# Designing a minibinder against a phage baseplate plug protein

How do you grip a protein along its strands? A strand edge offers backbone groups that want hydrogen bonds in strict register, while the neighbouring side chains mix greasy patches with charges. A binder has to suit both. Our target is a bacterial phage baseplate plug family protein, and our binder has 84 residues.

Target sequence: MTISTKLPLFSEDIYRYSVVLAGQVRYLRFYYNQRASSWHVDIENEGHQTVIKGLALVADYPMMQDYSITGWDGYLYLFPKSNAHLINLKDSKFTIAEHYELYHVYVPERDLE

Starting binder: GEIVHAPQNVVGVFLESKDPKKKYGIAVMVGDDRLYKSYLTKEEYDRFMKDKEARKEFVKRAFGPKITEEEFQKIAALIEKMFQ

This is the structural model for those sequences.
Amino acid sequence: MTISTKLPLFSEDIYRYSVVLAGQVRYLRFYYNQRASSWHVDIENEGHQTVIKGLALVADYPMMQDYSITGWDGYLYLFPKSNAHLINLKDSKFTIAEHYELYHVYVPERDLE
Amino acid sequence: GEIVHAPQNVVGVFLESKDPKKKYGIAVMVGDDRLYKSYLTKEEYDRFMKDKEARKEFVKRAFGPKITEEEFQKIAALIEKMFQ
């Protein structure tokens, strides 16, 4: 059984929020990196310790799936909506929420295969 | 395997926006499709950042008519975890 949780995207330049992912409170901070022309996210655990810093958002890719990060479960996935073909992800600084949806995806009890 | 969608309550704090009218704000997402935003003045933001009761007051005022009391309590708890 795979569990998917939708994560909101906003059009503000930088923002942060709290959410529960795989049973754990996480703090996500989003910002647009002008040099890289892409959105990035920092993730902290419940104790405000870094899980990952500067993860670039890329579409159609299971971000963090094979990173083997202690205390982290699952991956992030940026799904293009049907209108995403109208815009390049690198040009999406102010429109990412109109064209994409962000999800956290994990499989509880991974060893039950 | 089967994919199961797990709706969430999310609380956001907008920081360092370059639009001066939208520089400070709060947002909540209830479940996966009920998204609400409210912008704060500088003075409201300063109170929000410093005062637990101010945070509850602003959430209740901005989003209270749109959410249940149970949803408000969950959102308030998530906000306080951000400030620990």

Every structure here is computed, and the verdicts on binding come from those models, not from measurement.

At the start, the binder's first two strands pair with the target's backbone at Thr2, Ser4, Arg16 and Ser18. Binder Val10 and Phe14 pack against the target around Pro8, Phe10 and Tyr17, and the binder's third helix reaches toward target Tyr27. Each variant changes the best design so far and is compared with it.

## 1. E2N and Q8A

Together, E2N and Q8A improve predicted binding. Binder position 2, in a loop, keeps its backbone hydrogen bond with target Thr2. In the second strand, Gln8 packs against target Thr5, Val19 and Val20 and bonds to the Val20 backbone, whereas Ala8 only grazes Thr5, Lys6 and Val19. Lost contacts do not explain a gain, and neither change can be credited alone. We carry both forward.

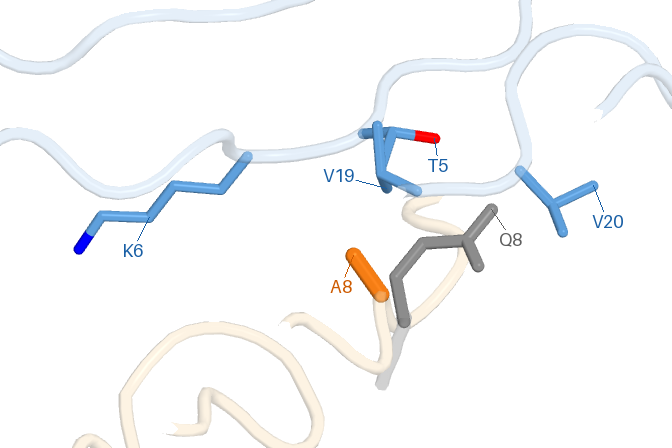
Q8A beside target Thr5, Lys6, Val19 and Val20, with the old side chain gray, the new one orange and target residues blue. Each close-up shows one of several predicted models, with close polar atoms joined by dashes; the text follows the consensus of the predictions, so the two can differ.

## 2. M29H

As a result of M29H, predicted affinity falls sharply. Met29, in the binder's third strand, rests against target Leu7 and Pro8. With histidine, the model finds no reliable way to dock the binder. A rigid, polar ring may fit poorly where a flexible chain lay. We keep methionine.

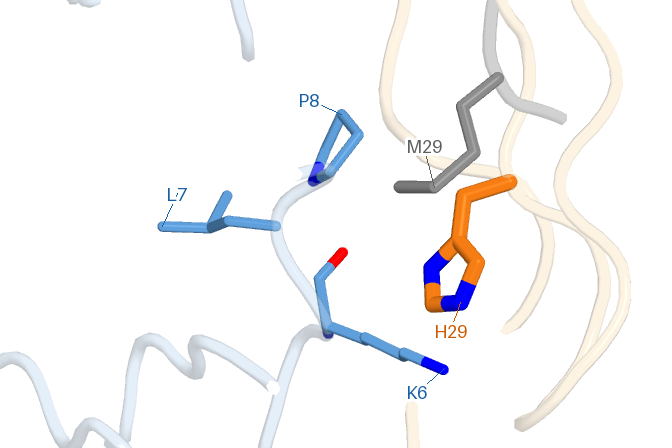
M29H with target Lys6, Leu7 and Pro8.

## 3. L78F

Now consider L78F. The computed verdict: a greatly impaired binder. Leu78, in the third helix, touches target Val25, and its backbone bonds to Ser18. Phenylalanine loses both contacts and meets Val20 instead, while binder Ala6 loses a bond to target Thr5. The larger ring probably disturbs how the helix sits, so leucine stays.

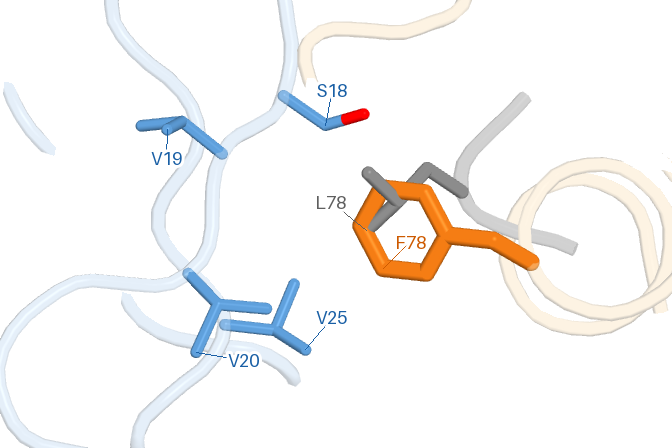
L78F with target Ser18, Val19, Val20 and Val25.

## 4. A8L and I79Y

Next come A8L and I79Y. Predicted outcome: loss of affinity. Leu8 still only brushes target Thr5 and Lys6, and in the third helix Tyr79 loses isoleucine's faint contact with target Ser18. Binder Gly12 gains a backbone bond with Ser18, but Val10 comes away from target Tyr17. The added bulk seems to shift the interface without filling anything, though either change could be responsible. Neither is kept.

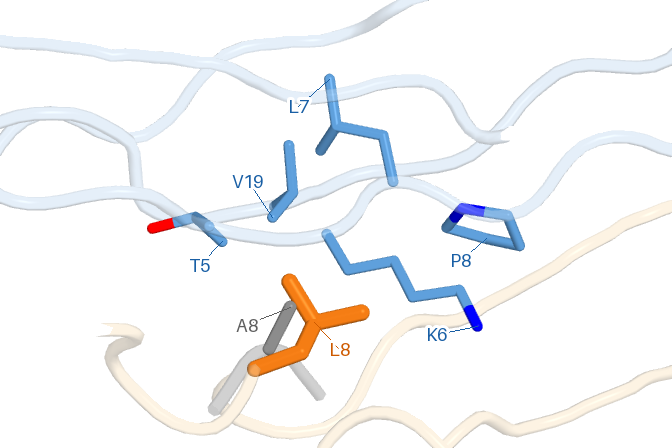
A8L with target Thr5, Lys6, Leu7, Pro8 and Val19.

## 5. L15I and M82K

L15I with M82K greatly weakens predicted binding, leaving no dependable docking arrangement. Beforehand, the binder's loop residue Leu15 just reaches target Ile14, while Met82 in the third helix lies across target Arg16, Tyr17, Ser18 and Tyr27. Putting a positive charge into that packed spot, near an arginine, is a plausible cause. Isoleucine's branching could also strain the loop. We discard both.

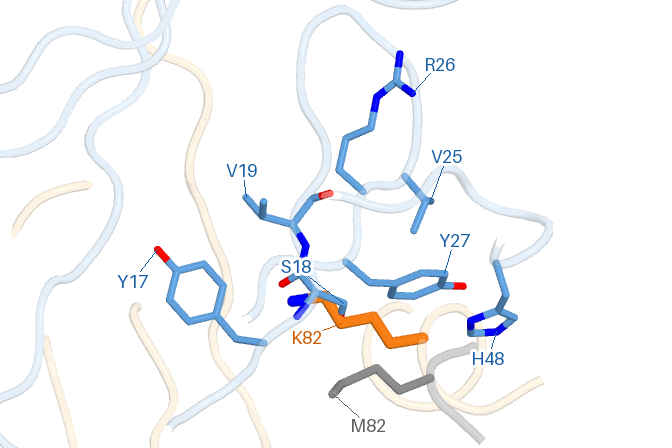
M82K, with the variant laid onto the earlier pose, among target Tyr17, Ser18, Val19, Val25, Arg26, Tyr27 and His48.

## 6. V10A and K81I

With V10A and K81I, predicted affinity decreases. In the second strand, Ala10 retains valine's partners, target Pro8, Tyr17 and Val19, with less surface to offer them. In the helix, Lys81 packs on target Val25 and Tyr27, bonds through its backbone to Tyr27 and His48, and forms a salt bridge with Glu46. Ile81 holds none of these. Either loss could matter, and we keep neither change.

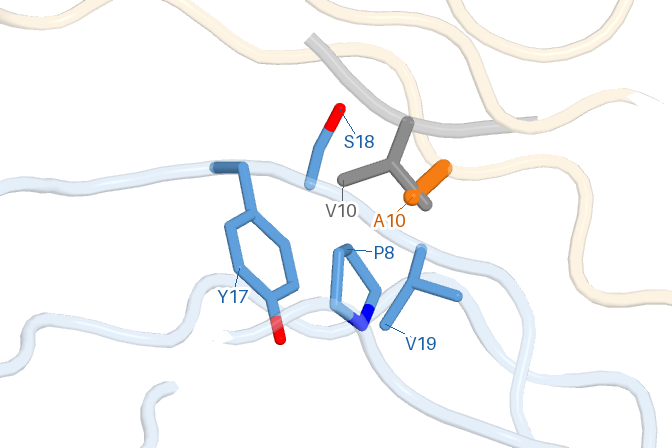
V10A with target Pro8, Tyr17, Ser18 and Val19.

## 7. Y39F

For Y39F, the computed verdict is a severely impaired binder. Tyr39, in the binder's fourth strand, hydrogen bonds to target Glu12. Phenylalanine lacks only the hydroxyl, yet the model can no longer place the binder with confidence. That suggests the bond helps position this design, so tyrosine stays.

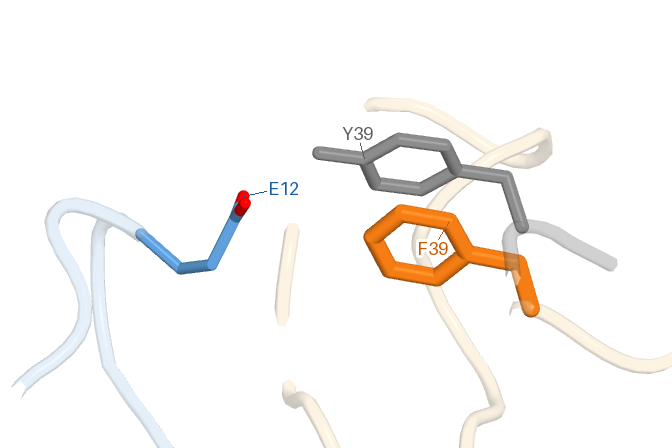
Y39F with target Glu12.

## 8. M29L

We turn to M29L. Predicted outcome: loss of affinity. Leucine keeps methionine's contact with target Pro8 but loses Leu7, and binder Asp32 comes away from target Lys6. Being hydrophobic is evidently not enough here. Leucine and histidine both fork at the gamma carbon, a shape that may crowd this spot. Methionine remains.

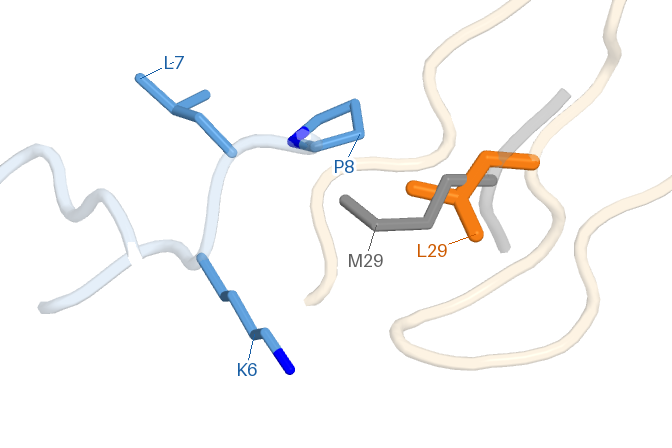
M29L with target Lys6, Leu7 and Pro8.

## 9. G25F

G25F greatly improves predicted binding. Gly25, in the third strand, has no side chain and no lasting contact with the target. Phenylalanine packs against target Phe10 and Tyr17, probably filling a gap and burying aromatic surface. Binder Ala27 gives up its contact with Phe10, while Leu15 settles onto target Ile14. This change stands alone, so it earns the credit, and we carry it forward.

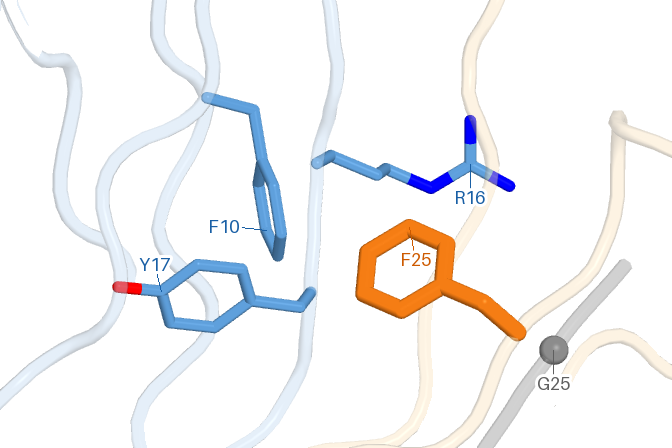
G25F, with the old binder laid onto the new pose, beside target Phe10, Arg16 and Tyr17.

## 10. N9I and K66E

As a result of N9I and K66E, predicted affinity increases. Position 9, in the second strand, only skims target Ser18 and Val19 before and after, and position 66, in the second helix, makes no steady contact either way. Elsewhere, binder Leu78 gains target Val20, and Met82 gains Val19. Isoleucine favors strands and might steady the binder, but the direct contacts do not explain the gain. Both changes go forward.

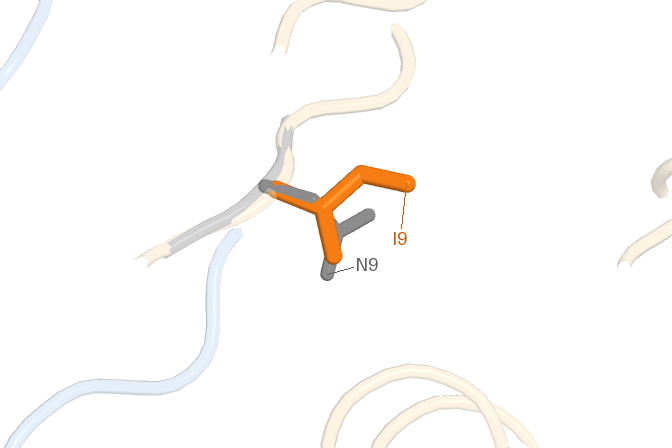
N9I, with no target residue close enough to be drawn.

## 11. I3L and E16D

Take I3L with E16D. The computed verdict: an essentially equivalent binder. In the first strand, Leu3 packs on target Thr2, which isoleucine only grazes. The binder's loop residue Glu16 touches target Ile14 and sits near the like charge of Asp13. Asp16 keeps those neighbours and bonds to the Asp13 backbone, but also approaches target Glu12. The new contacts and added repulsion may cancel. Neither change is adopted.

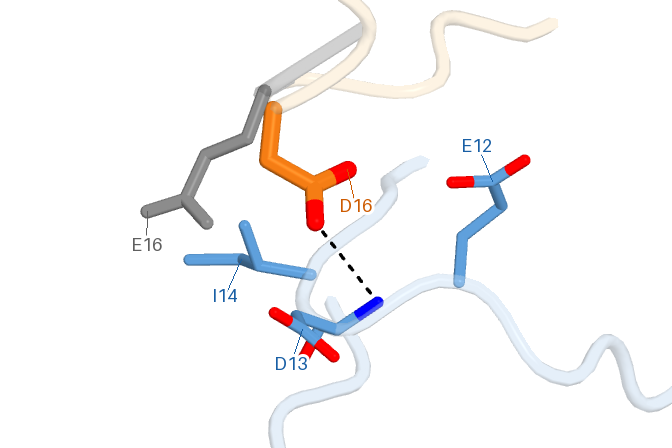
E16D with target Glu12, Asp13 and Ile14.

## 12. E16M

Next is E16M. Predicted outcome: a large loss of affinity. Methionine removes the like-charge pairing with target Asp13, but makes no steady contact of its own. The binder shifts, and its Leu15 loses both packing and a backbone bond with target Ile14. Since aspartate is tolerated, a short or long acid may help hold this loop in place despite the nearby charge. Glutamate stays.

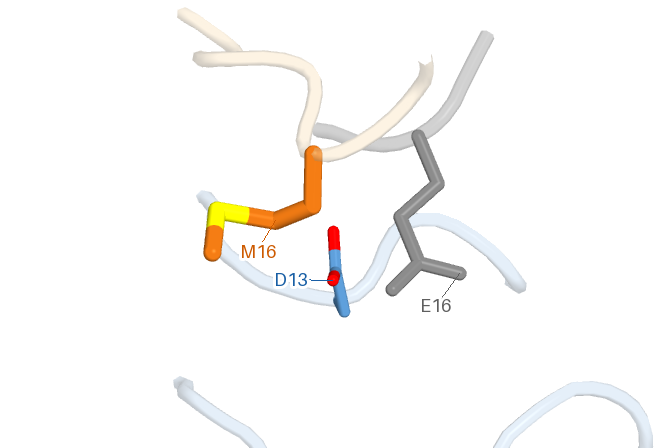
E16M, with the old binder laid onto the new pose, beside target Asp13.

## 13. D32S and K81Q

D32S with K81Q has no clear effect on predicted binding. Loop position 32 only brushes target Lys6 and Tyr103 with either residue. By now, binder Lys81 lies against target Val20 and Gly23 and bonds to the Gly23 backbone, and glutamine does the same. In this arrangement, a long hydrogen-bond donor seems sufficient without the charge. The best design so far stands.

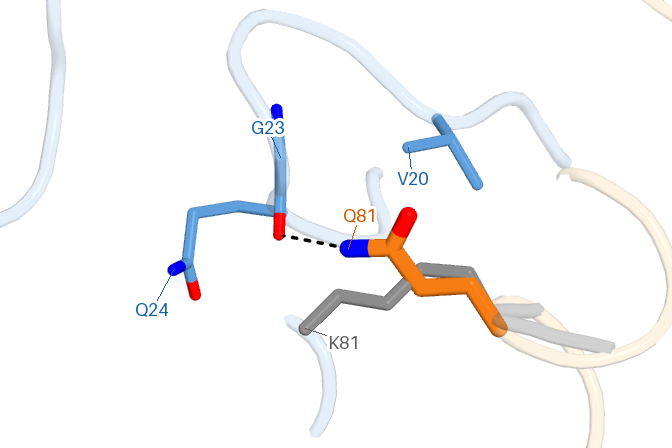
K81Q with target Val20, Gly23 and Gln24.

## 14. E16D and Y45D

With E16D and Y45D, predicted affinity holds. Asp16 again bonds to the backbone of target Asp13, keeps Ile14 and moves near Glu12. In the binder's first helix, Asp45 loses tyrosine's marginal contact with target Arg16, which apparently contributes little. We adopt neither change.

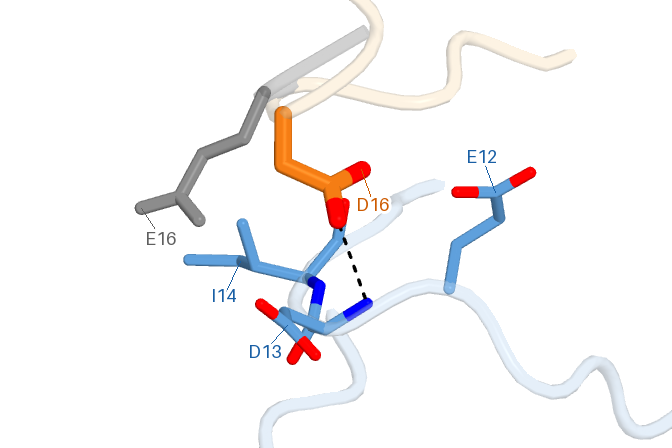
E16D with target Glu12, Asp13 and Ile14.

## 15. D32H and M82L

For D32H with M82L, the computed verdict is a comparable binder. His32 drops aspartate's faint contacts with target Lys6 and Tyr103. Leu82 keeps methionine's present partners, target Ser18, Val19 and Val20, and adds Val25, while binder Val11 loses one bond to Ser18. Either nonpolar side chain seems to suit this valine-rich patch. Neither change is carried forward.

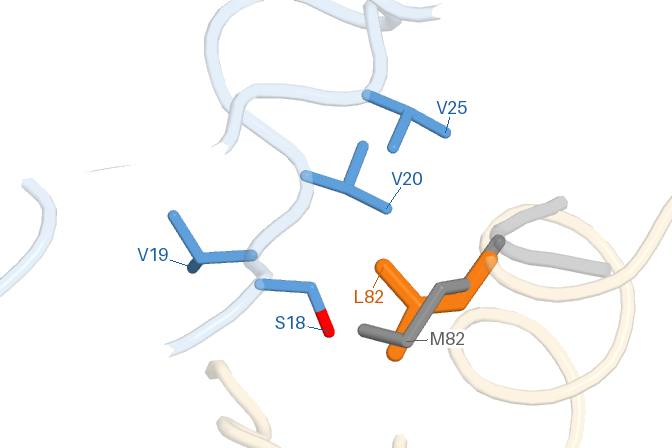
M82L with target Ser18, Val19, Val20 and Val25.

## 16. M29S

Here is M29S. Predicted outcome: little change in affinity. Met29 now packs on target Lys6 and Pro8. Serine loses Pro8 but bonds to the Lys6 backbone, and binder Ala27 picks up Pro8, although Met82 loses target Val20. A small residue may let its neighbours compensate where histidine and leucine crowd them, but those two were tried in an earlier design. Methionine is retained.

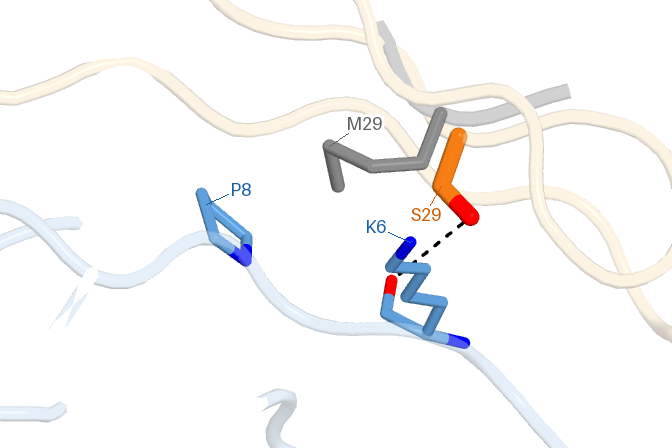
M29S with target Lys6 and Pro8.

## What this target asks of a binder

The best design overall comes from variant 10 and carries E2N, Q8A, N9I, G25F and K66E. Its modelled interface is confident, and it is predicted to bind far better than the start.

Final binder: GNIVHAPAIVVGVFLESKDPKKKYFIAVMVGDDRLYKSYLTKEEYDRFMKDKEARKEFVKRAFGPEITEEEFQKIAALIEKMFQ

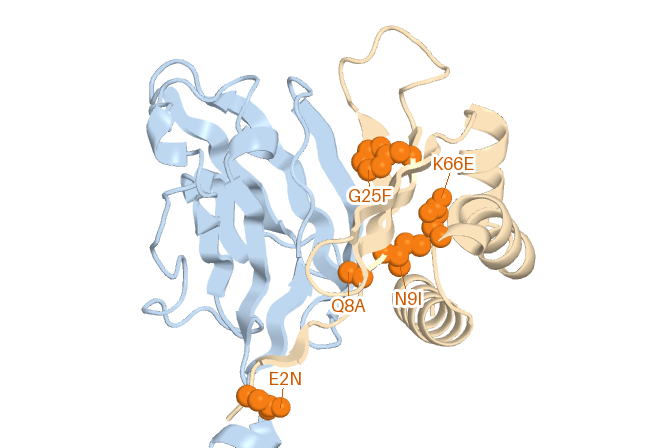
The whole final complex, with the target pale blue, the binder pale orange and side chains that differ from the start as orange spheres.

The predictions favor a foundation of backbone pairing: binder positions 2, 4 and 6 along target Thr2 and Ser4, and positions 11, 13 and 15 along Ser18, Arg16 and Ile14. Over that, they favor hydrophobic cover for target Pro8, Phe10, Tyr15 and Tyr17, supplied by binder Val10, Phe14 and Phe25. The aromatic ring at 25 is the clearest single gain.

Against the target's valines, the models favor leucine at binder position 78, methionine or leucine at 82, and lysine or glutamine at 81. They accept methionine or serine at 29 and either acid at 16. They also favor keeping Tyr39, although its bond to target Glu12 is not among the final contacts.

The predictions argue against histidine or leucine at 29, phenylalanine at 39 or 78, and methionine at 16. The pairs A8L with I79Y, L15I with M82K, and V10A with K81I are also disfavored, though we cannot say which member of each does the damage.